User: The target is a DUF3247 family protein from Xanthomonadaceae.

Target sequence: MGKTAERIHTDRAEIARLESLIARLPNDAHVELTLDDGDVVRGTVAARPTVQVFEDGHGNEGLNALVRLEEVAFDAARTPRDIWVDRIVRIVQLPEL

Starting minibinder: SEEEREREKAAEAEALMEAYLKEKGLKPKAILVAPQTDPDRYAVGVKLENSPEPSKYFYVRLN

This is the structural model for those sequences.
């Protein structure tokens, strides 16, 4: 399971932040995510993400989480997107009428 | 036809969104509707008239 991530976390504050975000990404949630680069993505959470161990490009190990959004709204390709949870700065639940 | 039925459902989803917005006193400038894997659910984007805000997004479920 030699998974790689550009960013990894080892400190308690960042790990607590990951868990806080994960709590707002339950299975099948309809969400709007704002990322740290200003990108906004809308879709359905495929499965609640879990914190896992990754390696960075410098030989260090640490924690991160990957969330998959399905049926990304108004994306012509409709391809699922894998998003690093630590990139998320805002989560909004989208209403269903 | 199956294609015609899908168009009718998308129009129904748009009409539901329009009714919802009217009830809230909101005037849409544009409504965009996209199908989902679930055939009774539609993703809906709404741009409000005279608003600098980005489009608002909803899901609409048809029963």
């Amino acid at each position: 399971m030699g998974k790689t991530a550009e960013r990894i976390h080892t400190d308690r504050a960042e790990i607590a932040r990951l868990e806080s975000l994960i709590a707002r990404l339950p299975n099948d949630a309809h969400v709007e995510l704002t990322l740290d680069d200003g990108d906004v993505v809308r879709g359905t959470v495929a499965a609640r993400p879990t914190v896992q161990v990754f390696e960075d490009g410098h030989g260090n190990e640490g924690l991160n989480a990957l969330v998959r959004l399905e049926e990304v709204a108004f994306d012509a390709a409709r391809t699922p997107r894998d998003i690093w949870v630590d990139r998320i700065v805002r989560i909004v639940q989208l209403p269903e009428l | 036809s199956e294609e015609e039925r899908e168009r009718e459902k998308a129009a129904e989803a748009e009409a539901l969104m329009e009714a919802y917005l009217k009830e809230k006193g909101l005037k849409p400038k544009a409504i965009l509707v996209a199908p989902q894997t679930d055939p009774d659910r539609y993703a809906v984007g709404v741009k409000l008239e005279n608003s600098p805000e980005p489009s608002k997004y909803f899901y609409v479920r048809l029963n």

Expert: Every structure and outcome here comes from a prediction model, with no binding measured.

User: What does changing the binder's G to R at position 45 do?

Expert: It is expected to help, so this mutant becomes the parent. In strand 2, G45 only grazes the target's F74, whereas arginine has a long side chain to lay against the ring. The binder's R41 also gains contact with the target's H30.

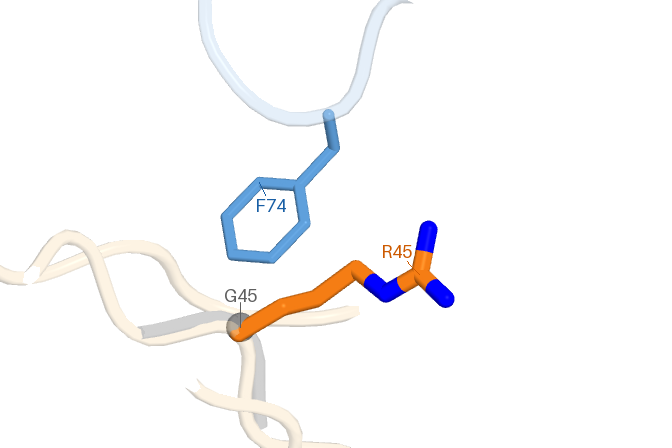
G to R at position 45 beside F74, with the old side chain gray, the new one orange and target residues blue. Only one of the repeated predictions is pictured each time, with dashes for its possible hydrogen bonds; the text goes by what most predictions agree on, which may be fewer bonds.

User: And R to T at position 41?

Expert: Predicted binding is much weaker. In the parent, R41 reaches from strand 2 to touch the target's H30 and form a salt bridge with its E96. Threonine is short and uncharged, and the model cannot place this mutant reliably.

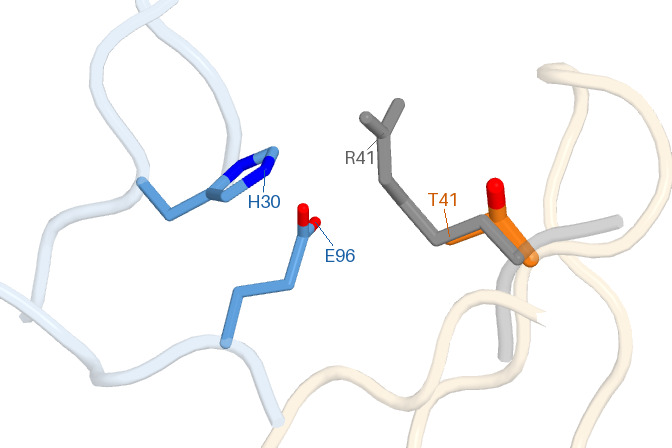
R to T at position 41, overlaid on the parent's pose, with target H30 and E96.

User: What about L to M at position 16?

Expert: It scores level with the parent, which stays. L16, in helix 1, has no consistent contact with the target, and methionine merely brushes the target's L97.

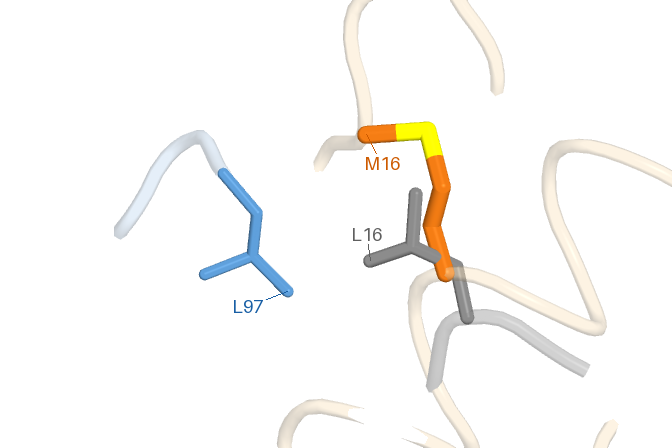
L to M at position 16, with target L97.

User: How does A to S at position 34 fare?

Expert: The modelled interface is about as good as before, and the change is not kept. Both small side chains rest against the target's F74 from strand 1, so the added hydroxyl seems tolerated without contributing.

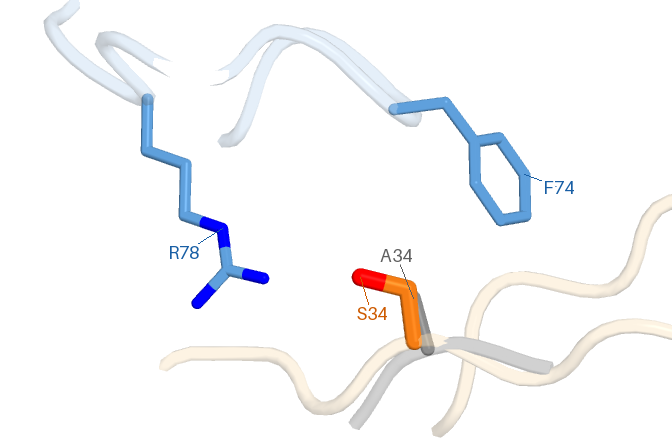
A to S at position 34, with target F74 and R78.

User: What happens with R to K at position 61?

Expert: This mutant scores above the parent and replaces it. Lysine, in strand 3, keeps the contact with the target's E96 and the backbone hydrogen bond to its L97. The salt bridge to E96 goes, as does the contact between binder R41 and target H30, so the contacts don't explain the gain.

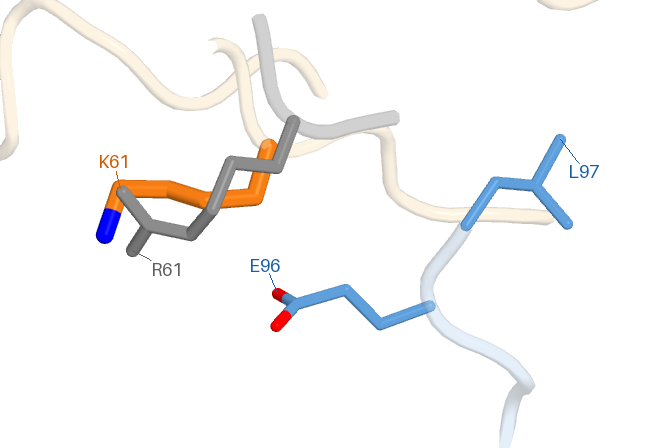
R to K at position 61, with target E96 and L97.

User: And L to Q at position 32?

Expert: The modelled interface improves greatly, making this the new parent. L32, in strand 1, skims the target's F74, while glutamine settles against it. The binder's loop also switches partners: Q36's contact and T37's hydrogen bonds move from the target's E71 to its E70. The benefit may come from both the closer fit and this rearrangement.

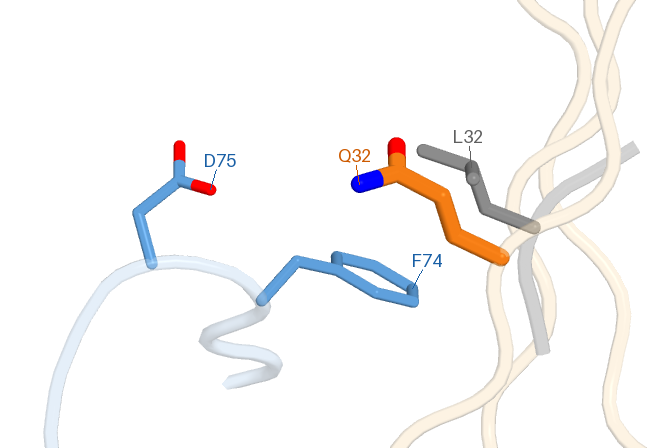
L to Q at position 32, with target F74 and D75.

User: What does K to F at position 61 do?

Expert: It is expected to hurt badly. K61 lies against the target's E96 and bonds to the L97 backbone, but with phenylalanine no dependable complex emerges. A rigid, uncharged ring probably suits this acidic spot poorly.

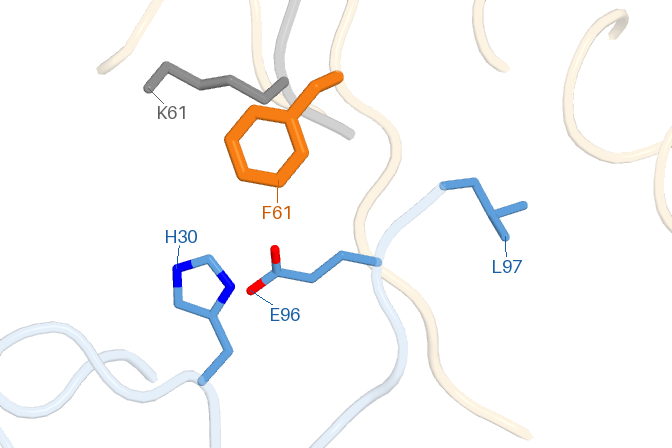
K to F at position 61, with target H30, E96 and L97.

User: How about P to W at position 35?

Expert: By the model, this mutant is far less likely to bind. The backbone of P35, in strand 1, hydrogen bonds to the target's R78, whereas the mutant's placement is uncertain. Tryptophan may be too bulky, or proline's rigidity may be needed to shape the adjoining loop.

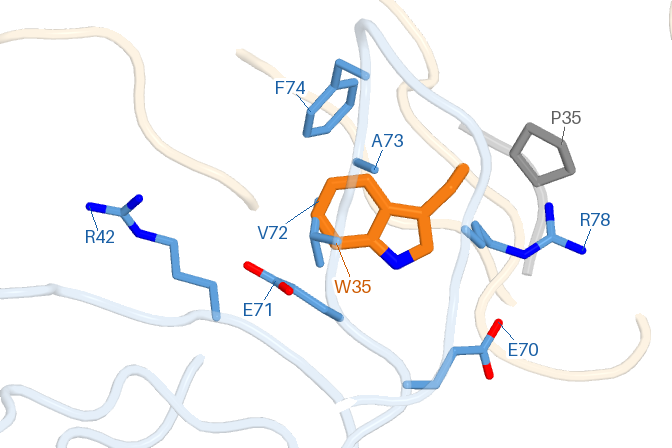
P to W at position 35, overlaid on the parent's pose, with target R42, E70 to F74, and R78.

User: And Q to F at position 32?

Expert: It scores below the parent. Phenylalanine might seem a natural partner for the target's F74, but it makes only glancing contact where glutamine sits snugly. The binder's Q36 and T37 also return from target E70 to E71.

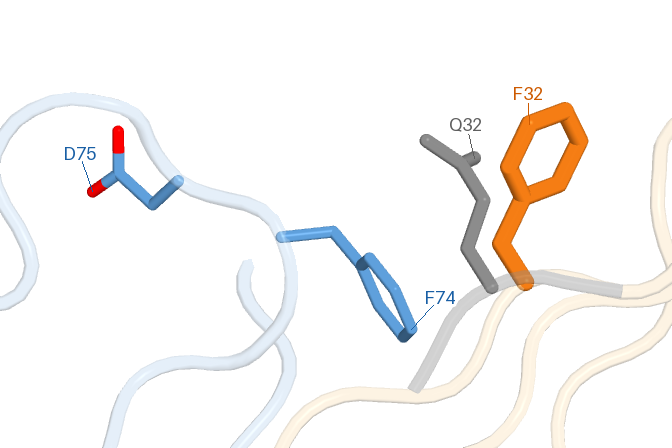
Q to F at position 32, with target F74 and D75.

User: What follows from K to W at position 61?

Expert: Predicted binding is far weaker. In place of lysine's contacts with the target's E96 and L97, the model finds no trustworthy arrangement. Together with phenylalanine, this suggests that the position disfavors aromatic bulk.

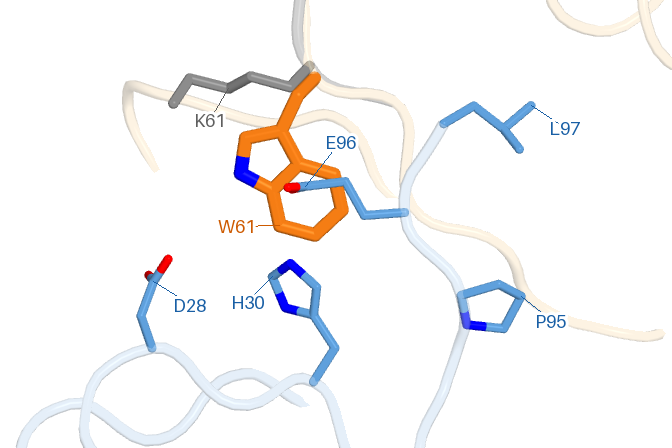
K to W at position 61, overlaid on the parent's pose, with target D28, H30 and P95 to L97.

User: What about V to L at position 60?

Expert: The modelled interface deteriorates sharply. Either residue touches the target's L97 from strand 3, but the binder's Q32 loses target F74, and its Q36 and T37 shift largely back to target E71. Valine branches close to the backbone and favors strands, so leucine may disturb how the sheet sits.

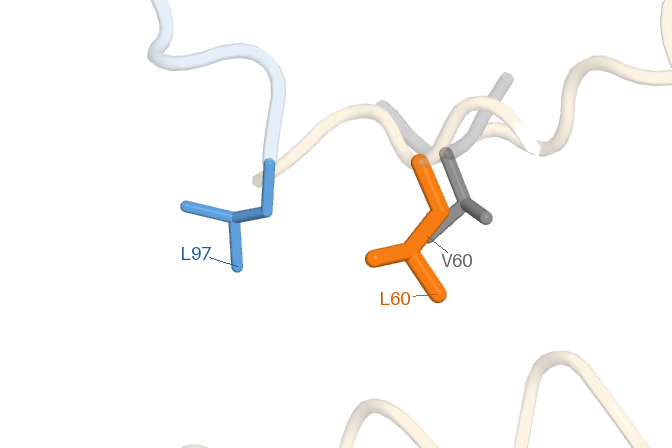
V to L at position 60, with target L97.

User: And R to H at position 41?

Expert: It scores far below the parent, where R41 now bridges the target's D28 and E96 and leans on its H30. Histidine, shorter and mostly neutral, only grazes the target's R42. The binder shifts, losing its Q36 contact with target E70 and a salt bridge between its R45 and target D75.

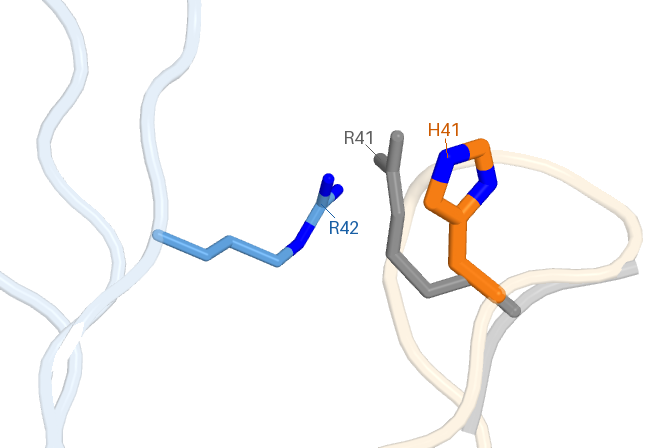
R to H at position 41, with the old binder overlaid on the new pose and target R42 drawn.

User: How does R to A at position 41 compare with the parent?

Expert: The model makes it much less likely to bind. Alanine keeps none of arginine's contacts with the target's D28, H30 and E96. The binder's Q36 also leaves target E70, and its Y59 loses a hydrogen bond to target T44. All three replacements at 41 point to a need for reach and positive charge.

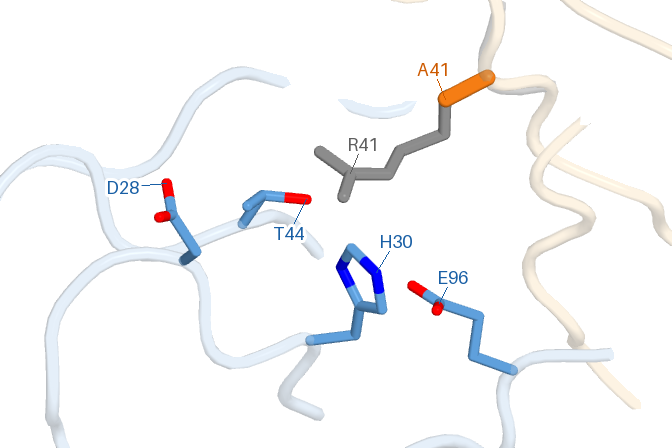
R to A at position 41, with target D28, H30, T44 and E96.

User: What does K to R at position 61 do?

Expert: It is expected to make little difference, so lysine stays. Arginine restores the salt bridge to the target's E96 and keeps the backbone bond to its L97. Lysine's earlier advantage is not evident in this parent, and either long, positive residue appears to fit.

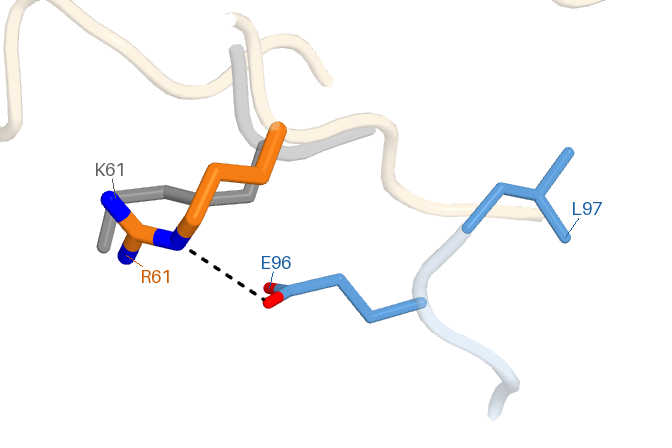
K to R at position 61, with target E96 and L97.

User: And A to E at position 43?

Expert: Predicted binding is weaker. A43, in strand 2, rests on the target's V72. Glutamate instead touches the target's A73 and F74, hydrogen bonds to the F74 backbone and forms a salt bridge with its R78. However, the binder's Q36 and T37 revert to target E71. The new bonds may not repay that shift or the cost of confining a charge.

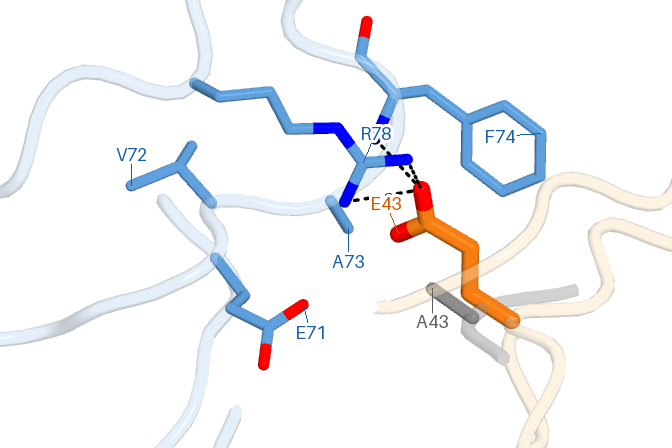
A to E at position 43, with target E71 to F74 and R78.

User: What about Q to E at position 32?

Expert: The change is expected to hurt. Despite its similar shape, glutamate hardly meets the target's F74, and the binder's loop again trades target E70 for E71. Repulsion from the target's D75 may contribute, though uncharged leucine and phenylalanine also fit less well than glutamine.

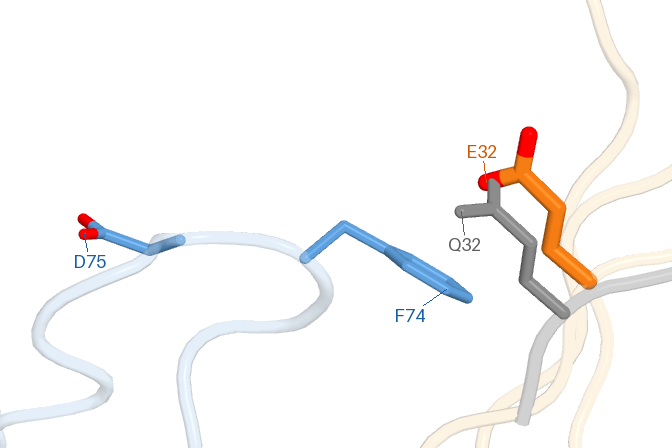
Q to E at position 32, with target F74 and D75.

User: Which design is best overall, and what does this target want?

Expert: The best carries G to R at position 45, R to K at position 61 and L to Q at position 32. It scores far above the start, with a confidently predicted interface.

Final sequence: SEEEREREKAAEAEALMEAYLKEKGLKPKAIQVAPQTDPDRYAVRVKLENSPEPSKYFYVKLN

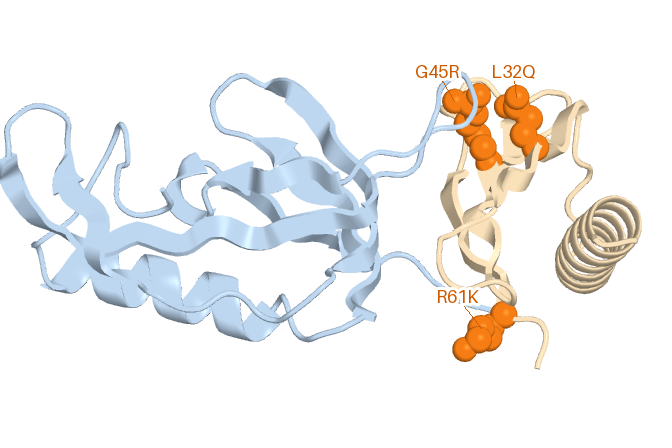
The final complex, with the target pale blue, the binder pale orange and side chains that differ from the start as orange spheres.

The predictions favor a binder whose strand 3 pairs with the target's tail through backbone bonds from Y59 and K61. The binder's M17, Y20 and V60 surround target L97, while its Y57, F58 and Y59 supply aromatic contacts, although of these six only V60 is tested.

Around the target's F74, the model prefers glutamine at binder position 32, a small residue at 34 and arginine at 45, which also reaches target D75. The target's acidic D28 and E96 call for arginine at 41, with lysine or arginine at 61 beside E96. Binder Q36 and T37 engaging target E70 rather than E71 accompanies the best predictions, though it may be a sign of good fit rather than its cause.

The predictions argue against shorter residues at 41, aromatics at 32, 35 or 61, glutamate at 32 or 43, and leucine at 60.